# Reading an antibody interface on a bacterial MarR-family regulator, swap by swap

The target is a MarR family winged helix-turn-helix transcriptional regulator from *Francisella noatunensis*.

Target sequence: MLLDKFTNLSQQWRRINALWYKIFMNYLEQRNFTYTESIVLLATLSLNKPSKSDISKYMRCEPQSITRAINSLVSKKLLQRYIDSQDKRVVRFTLT

Starting antibody Fv, each chain numbered sequentially from its own first residue: VH: QVQLVQSGPEVKKPGASVKVSCKASGYTSTFYLDSWVRQAPGQGLEWLGWISAELGETNYAQKFQGRVTMTTDTSTSTASMELRSLRSDDTAVYYCARTDPNNPENEEYSLGGGFDPWGQGTLVTVSS VL: DIQMTQSPVSLSASVGDRVTITCRASQSIRYYLNWYQQKPGRAPKLLIYYASNLQTGGPSRFSGRGSETEFSLTISSLQPEDFATYYCQQTYSLPYTFGQGTKLEIK

Predicted structure:
Amino acid sequence: MLLDKFTNLSQQWRRINALWYKIFMNYLEQRNFTYTESIVLLATLSLNKPSKSDISKYMRCEPQSITRAINSLVSKKLLQRYIDSQDKRVVRFTLT
Amino acid sequence: QVQLVQSGPEVKKPGASVKVSCKASGYTSTFYLDSWVRQAPGQGLEWLGWISAELGETNYAQKFQGRVTMTTDTSTSTASMELRSLRSDDTAVYYCARTDPNNPENEEYSLGGGFDPWGQGTLVTVSS
Amino acid sequence: DIQMTQSPVSLSASVGDRVTITCRASQSIRYYLNWYQQKPGRAPKLLIYYASNLQTGGPSRFSGRGSETEFSLTISSLQPEDFATYYCQQTYSLPYTFGQGTKLEIK
């Protein structure tokens, strides 16, 4: 009985996520966003003023793989760079 | 390839100001730092500061704080450095040099990358 | 300010020799160390960035090592065009500082 409920909830959760992903990807394509760009935006929203390294860890990818997406988002004025006040070697990002 | 071309030599008297310009040509990234470095005759290299055109932010070495102003004009791709209240020991070749923090090999988006390229240098002579 | 000390101040060597120049920082700078080559009358040229990365298009005979406070630049087989002055630079903290330079003369 309890195992059956967990199995049913797991199947429903997977269906909801598949539908969400399909709707989300269609929405992005209509607005000329890449998947990587959207995940960088979500990572920046979820993290407080992340560095490039912080974003790459959140996305579980190498920092090099997000550089193009970051540059594109900055050119679109959706993402903004700034220099960390405590460590002038580090560049951090905020949503505009 | 980016090239940095600097303005011509200057001769100034003590107490005057000098403005050295540095024009970029060729393909450039959208985010970069322009540093200014000087070299007195027969001596080593001394960093004066950097400016970020994108951020509008400057950082000057304390030795030059109050005497130096760095600016950019993105419409002409030109960085400028003004040094005021010149002294004879300000006689040097002044270089502009660029760092691209967006280099794909930069894991941390670090601002501490090497300077490449450099301008050809501008001799500023301060004599009475 | 972080003081950068190079040794030797000058050195003479023959074509084909292995040459090593050292750079010591007054405090830890991790890997924020760059090397430049400067020929008389010319601007410095970047050779090595972040202690050990050869600049694109640089000759493979140049290599960098070190971390924290002690760094070295090695030329594995000296060529006639390597006659120059070499500078290390720290970019760990502001102000950025350079070593005093090492003049390399070819016999």

Structures and binding outcomes alike in this post came out of a computer model; nobody measured any of them.

## Light-chain CDR-L3 beside K88 and R89

Trial 1 was light-chain L94->Y, in CDR-L3. The swap was predicted to improve binding, so it was carried forward into the parent sequence. L94 had rested against the target's K88. In the new model, the Y94 side chain hydrogen-bonded to the backbone of K88 and lay against both K88 and R89. Tyrosine offers a broad ring plus a polar hydroxyl, which probably suits this exposed, basic loop better than leucine. The whole pose also shifted: heavy-chain Y109 moved from K52 to R89 and V90, while heavy-chain E57 lost its salt bridge with K88.

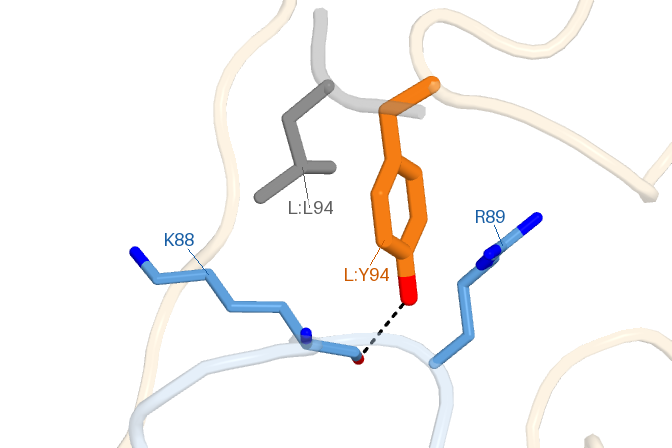
Light-chain L94->Y beside target residues K88 and R89, with the old side chain in gray, the new one in orange and the target in blue. The close-ups each come from a single predicted structure, whose polar contacts are dashed; the description keeps to bonds found in a majority of the models.

## Heavy-chain CDR-H2 and CDR-H3 across the strands and helix

Trial 2 combined heavy-chain E54->G + S110->R, in CDR-H2 and CDR-H3. A large predicted loss followed, and the parent sequence stayed as it was. E54 had formed a salt bridge with the target's R81, whereas S110 had only grazed R89 and V91. The model could not place either new residue reliably. Glycine has no side chain to pair with R81, which is a likely part of the problem, but the two swaps were never separated.

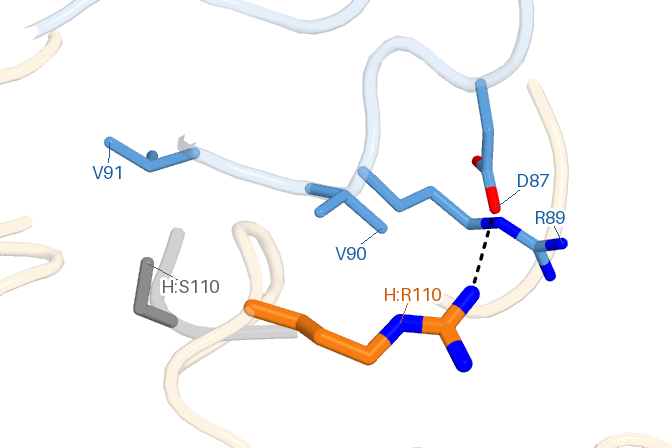
Heavy-chain S110->R near target residues D87, R89, V90 and V91.

Trial 3 combined heavy-chain G56->R + N102->D, again one swap in CDR-H2 and one in CDR-H3. The pair ranked higher than the parent sequence, and both swaps were carried forward. N102 had touched the target's T67. D102 kept that contact and added a salt bridge with K52 and a hydrogen bond to N71. R56, where glycine had made no steady contact, now came only lightly near Q80. The inference is that a negative charge suits the spot facing K52, though this trial cannot divide the credit.

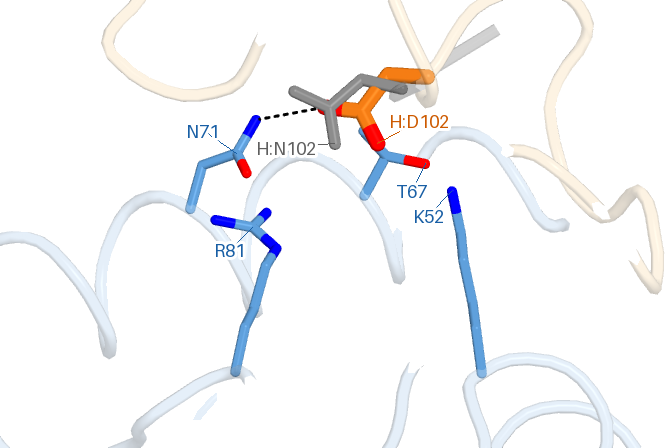
Heavy-chain N102->D beside target residues K52, T67, N71 and R81.

Trial 4 was heavy-chain N59->R, in CDR-H2. It was expected to be a far weaker binder, and it was dropped. N59 had made only slight contact with the target's K88, and R59 had no dependable position in the model. Arginine's much longer side chain may have been hard to accommodate there, but so slight a starting contact explains little.

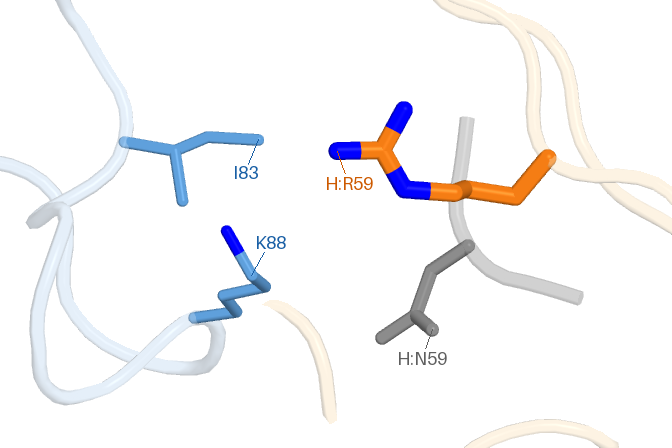
Heavy-chain N59->R near target residues I83 and K88.

## Heavy-chain CDR-H3, with a light-chain neighbor

Trial 5 combined heavy-chain D102->W + Y109->E, both in CDR-H3. The predicted effect was neutral, so the parent sequence was kept. W102 gave up D102's contacts with K52, T67 and N71 and settled against Q64. E109 left R89 and V90, and formed salt bridges with K52 and R81 instead. The pose shifted, and light-chain Y94 lost its hydrogen bond to K88. A plausible reading is that the negative charge at 109 made up for the one removed at 102.

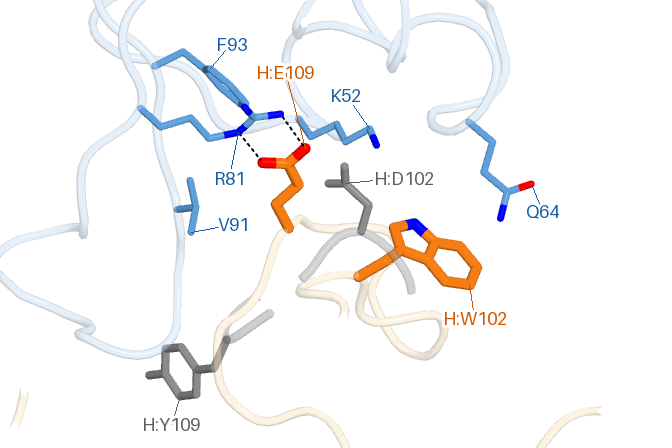
Heavy-chain D102->W and Y109->E, with the old binder laid onto the new pose, near target residues K52, Q64, R81, V91 and F93.

Trial 6 was heavy-chain L111->H, in CDR-H3. It was predicted to impair binding badly and was not kept. L111 had lain against the target's V91, a greasy contact on a strand. The model gave H111 no trustworthy position. Histidine is more polar than leucine, which probably makes it a poorer partner for valine.

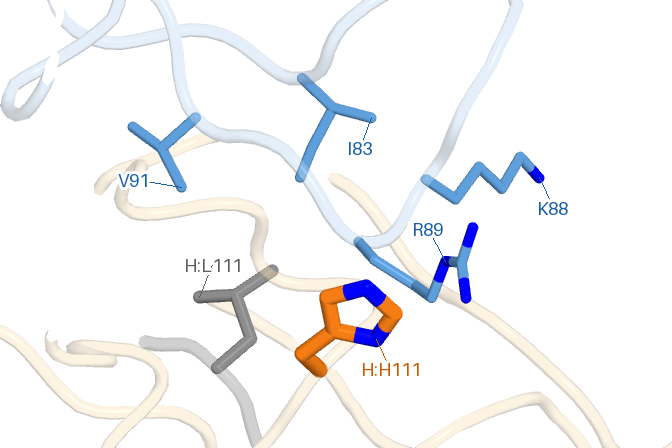
Heavy-chain L111->H, laid onto the earlier design's pose, near target residues I83, K88, R89 and V91.

Trial 7 combined heavy-chain E105->L + L111->F, both in CDR-H3. It ranked level with the parent sequence, which therefore stood. F111 held on to V91 and reached I83 as well, while L105 lost the contact E105 had made with Q64. Elsewhere, the backbones of T58 and S110 gained hydrogen bonds to K88 and R89, and W50 came away from I83. Phenylalanine, like leucine, is hydrophobic, which may be why position 111 appeared to tolerate it.

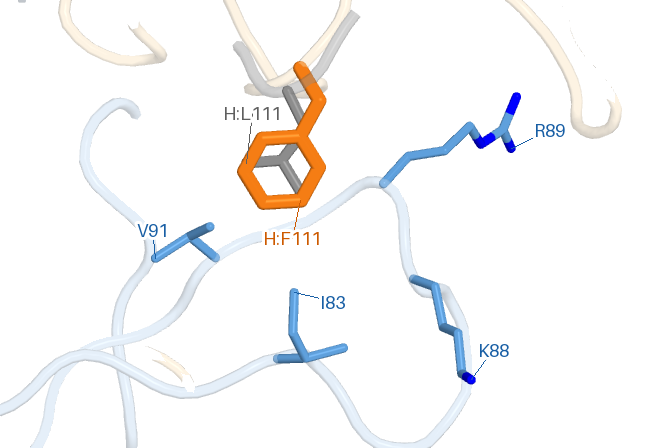
Heavy-chain L111->F near target residues I83, K88, R89 and V91.

Trial 8 combined heavy-chain N106->Q in CDR-H3 + light-chain Y92->E in CDR-L3. There was a plain predicted loss, and neither swap was kept. E92 preserved the backbone hydrogen bond to the target's R89 and even added a salt bridge with it. N106 had sat against P63; Q106 instead made a backbone hydrogen bond to K52. But the pose shifted, taking heavy-chain Y109 off R89 and V90 and D102 off T67. Those losses may have outweighed the new charge pair, though the trial does not show which swap was to blame.

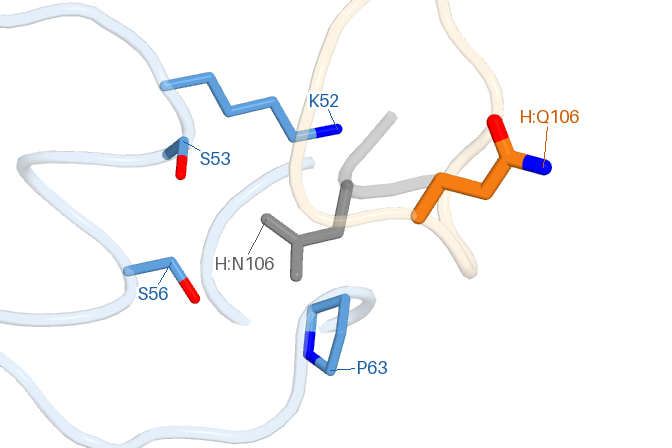
Heavy-chain N106->Q near target residues K52, S53, S56 and P63.

## Heavy-chain CDR-H2 and position 102

Trial 9 was heavy-chain E54->D, in CDR-H2. It was expected to be a stronger binder than the parent sequence and was carried forward. D54 kept the same salt bridge with the target's R81, so the contacts at 54 do not explain the gain. The visible change was next door: the R56 side chain now lay against Q80 and hydrogen-bonded to the backbone of R81. Aspartate is shorter than glutamate, and that may have let the loop sit slightly differently.

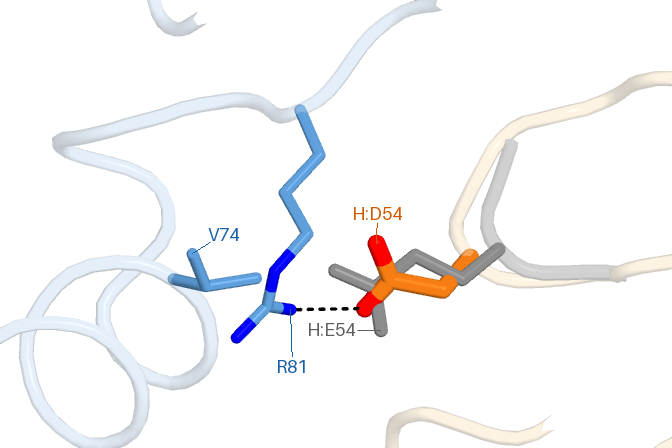
Heavy-chain E54->D beside target residues V74 and R81.

Trial 10 was heavy-chain D54->P, at the same position. The predicted effect was strongly negative, and the swap was dropped. P54 made no lasting contact with the target, R56 lost its hold on Q80 and R81, and L55 came off V91. D102 picked up a salt bridge with R81, evidently not enough to compensate. Proline carries no charge to pair with R81, the likeliest reason for the loss.

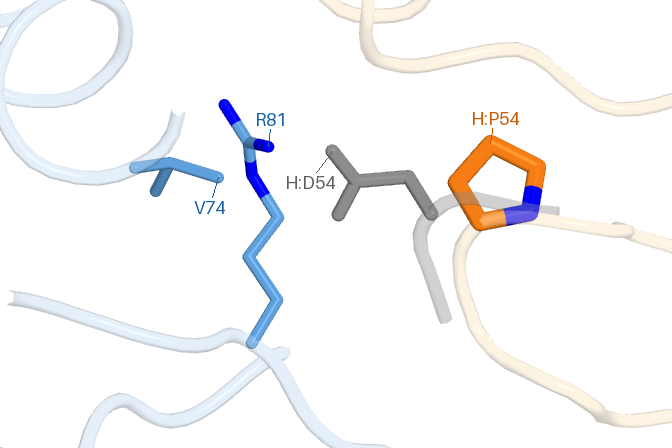
Heavy-chain D54->P beside target residues V74 and R81.

Trial 11 was heavy-chain D102->Q, in CDR-H3. A large predicted loss resulted, and D102 stayed. Q102 only skimmed K52, T67 and N71, where D102 had held all three. Y109 also left R89 and V90, while L111 gained contact with I83 and R89. Glutamine is polar but uncharged, so it cannot replace the salt bridge with K52, which probably mattered most.

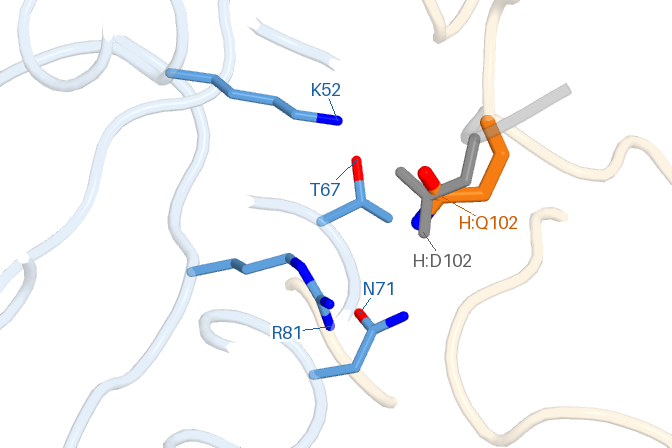
Heavy-chain D102->Q beside target residues K52, T67, N71 and R81.

Trial 12 was heavy-chain R56->D, in CDR-H2. It ranked far lower than the parent sequence and was not kept. D56 reached nothing steadily, so the contact with Q80 and the hydrogen bond to the backbone of R81 both vanished. L55 lost V91, and D102 lost its hydrogen bond to N71. Aspartate is much shorter than arginine, which may be why it could not span the same distance.

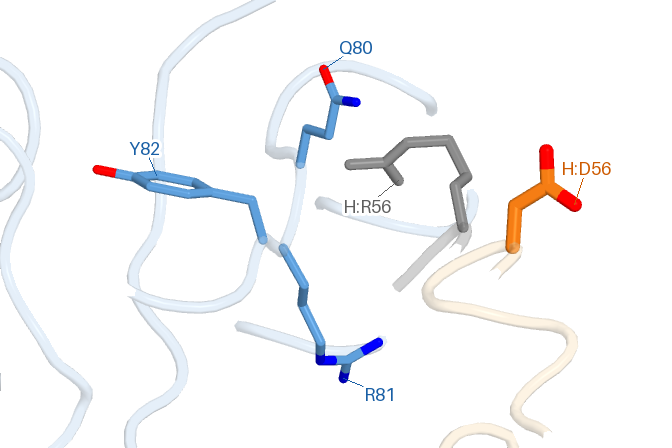
Heavy-chain R56->D near target residues Q80, R81 and Y82.

## Light-chain CDR-L3 and heavy-chain position 57

Trial 13 combined light-chain Y92->K + Y94->H, both in CDR-L3. It was expected to be a much weaker binder, so both tyrosines stayed. In the parent sequence, the Y92 backbone hydrogen-bonded to the target's R89, and Y94 covered K88 and R89. Neither replacement could be positioned with any certainty. Lysine brings a positive charge towards R89, a probable handicap, but the share owed to each swap is unknown.

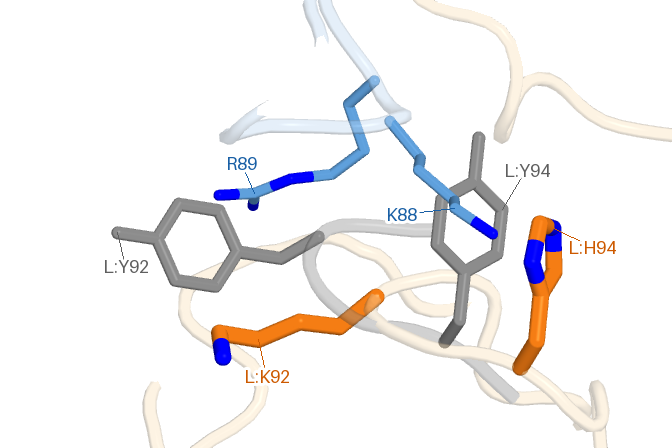
Light-chain Y92->K and Y94->H near target residues K88 and R89.

Trial 14 combined heavy-chain E57->Y in CDR-H2 + E107->S in CDR-H3. The pair was predicted to improve binding, and both swaps joined the parent sequence. E57 had rested on the target's I83; Y57 covered I83 and K88 together. Position 107 had no steady contact before or after. Y109 also gained a hydrogen bond to R89. Tyrosine's larger, aromatic surface probably helps at 57, although a contribution from E107->S cannot be excluded.

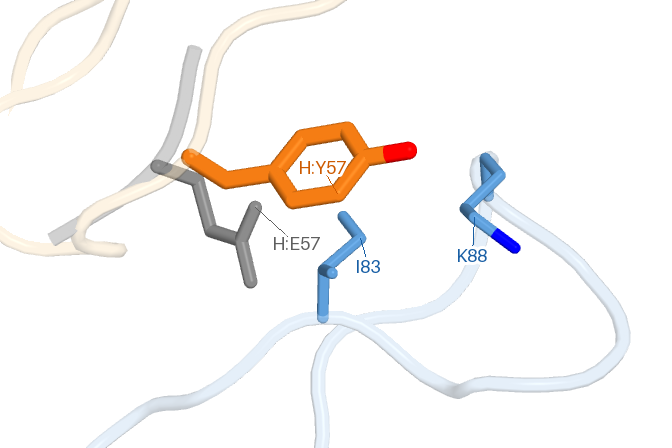
Heavy-chain E57->Y beside target residues I83 and K88.

Trial 15 was light-chain Y94->D, in CDR-L3. It was predicted to impair binding, and Y94 was retained. D94 formed a salt bridge with the target's K88 but gave up R89 and the hydrogen bond to K88's backbone. Heavy-chain Y109 swung from R89 to K52 and V91, and Y57 let go of K88. The smaller aspartate probably covers too little of this loop, even with a favorable charge.

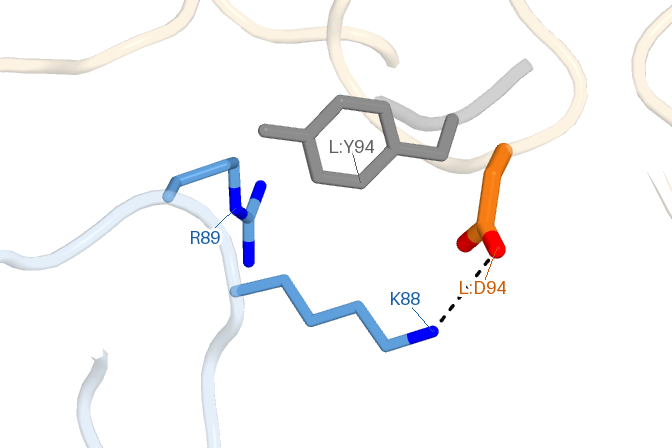
Light-chain Y94->D beside target residues K88 and R89.

## Heavy-chain CDR-H3, CDR-H1 and CDR-H2 together

Trial 16 combined heavy-chain D102->L + N106->K, both in CDR-H3. A severe predicted loss followed, and neither was kept. L102 merely brushed N71 and R81, in place of D102's salt bridge with K52 and its contacts with T67 and N71. N106 had made no steady contact, and K106 came only faintly near K52 and P63. Leucine cannot pair with K52's charge, a likely contributor, though the swaps were tested only together.

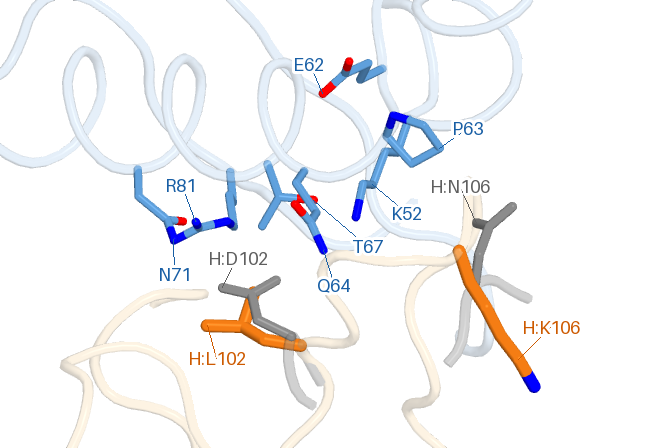
Heavy-chain D102->L and N106->K near target residues K52, E62, P63, Q64, T67, N71 and R81.

Trial 17 combined heavy-chain F31->I in CDR-H1 + N59->D in CDR-H2. It ranked far below the parent sequence and was set aside. F31 had lain against the target's R81, while N59 had touched nothing steadily. The model was unsure where either new residue sat. Isoleucine lacks the flat aromatic ring that F31 offered R81, but the contacts do not settle which swap did the damage.

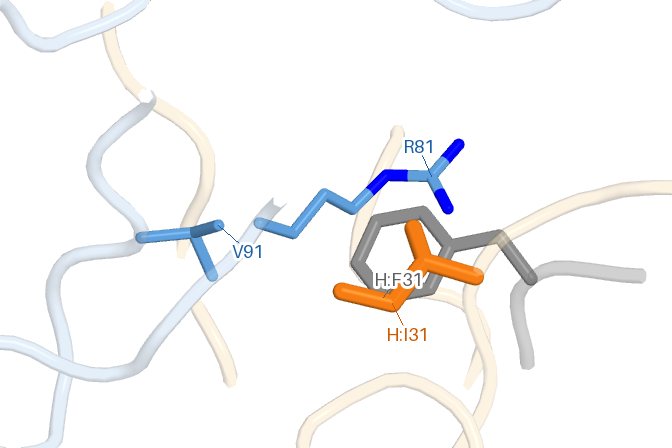
Heavy-chain F31->I near target residues R81 and V91.

Trial 18 combined heavy-chain R56->Q + Y109->Q, in CDR-H2 and CDR-H3. The predicted effect was strongly negative, and the parent sequence stood. Q56 lost both Q80 and the backbone of R81. Q109 left R89 and V90 for K52, S53 and P63. Glutamine is shorter than arginine, which may explain the loss at 56, but the two effects cannot be separated.

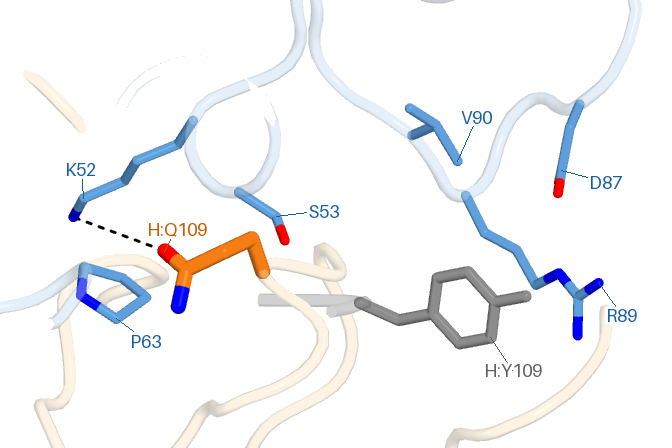
Heavy-chain Y109->Q near target residues K52, S53, P63, D87, R89 and V90.

## The resulting design and what this target wants

The overall best was the design from trial 14, carrying light-chain L94->Y and heavy-chain E54->D, G56->R, E57->Y, N102->D and E107->S. It is predicted to bind far better than the starting antibody.

Final sequence: VH: QVQLVQSGPEVKKPGASVKVSCKASGYTSTFYLDSWVRQAPGQGLEWLGWISADLRYTNYAQKFQGRVTMTTDTSTSTASMELRSLRSDDTAVYYCARTDPDNPENSEYSLGGGFDPWGQGTLVTVSS VL: DIQMTQSPVSLSASVGDRVTITCRASQSIRYYLNWYQQKPGRAPKLLIYYASNLQTGGPSRFSGRGSETEFSLTISSLQPEDFATYYCQQTYSYPYTFGQGTKLEIK

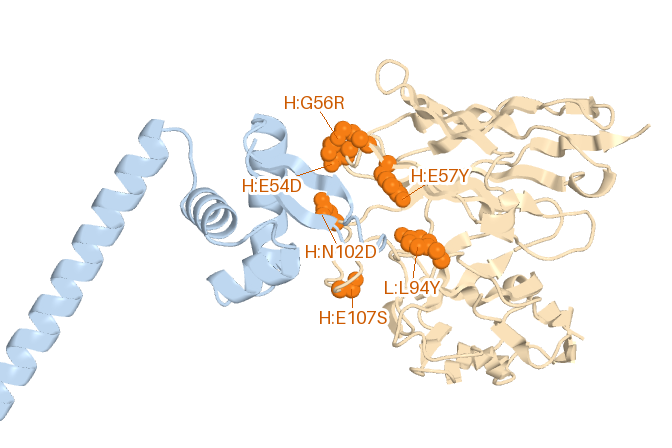
The whole final complex, with the target in pale blue, the binder in pale orange and the side chains that differ from the start as orange spheres.

The predictions favor a binder that answers the target's basic residues with well-placed acids. Heavy-chain 54 wants a negative charge for R81, with aspartate ranked above glutamate; proline there was costly. Heavy-chain 102 wants aspartate for K52, T67 and N71. Glutamine failed there on its own, and leucine failed in a pair; tryptophan broke even only alongside Y109->E, which supplied a new acid.

Charge alone is not enough. Light-chain 94 favors tyrosine over leucine and over aspartate, even though aspartate paired with K88. Heavy-chain 57 also appears to favor tyrosine, across I83 and K88, with the doubt that E107->S came along. Heavy-chain 56 favors a long arginine reaching Q80 and the backbone of R81, and aspartate was a poor substitute.

Heavy-chain 111 should stay hydrophobic against V91: histidine was predicted to be harmful, while phenylalanine was tolerated in a pair. Keeping F31 and N59 on the heavy chain and Y92 on the light chain looks prudent, though only N59->R was tested alone. Heavy-chain Y109 serves the final pose through R89 and V90, yet its swaps were always paired, so its own worth remains open.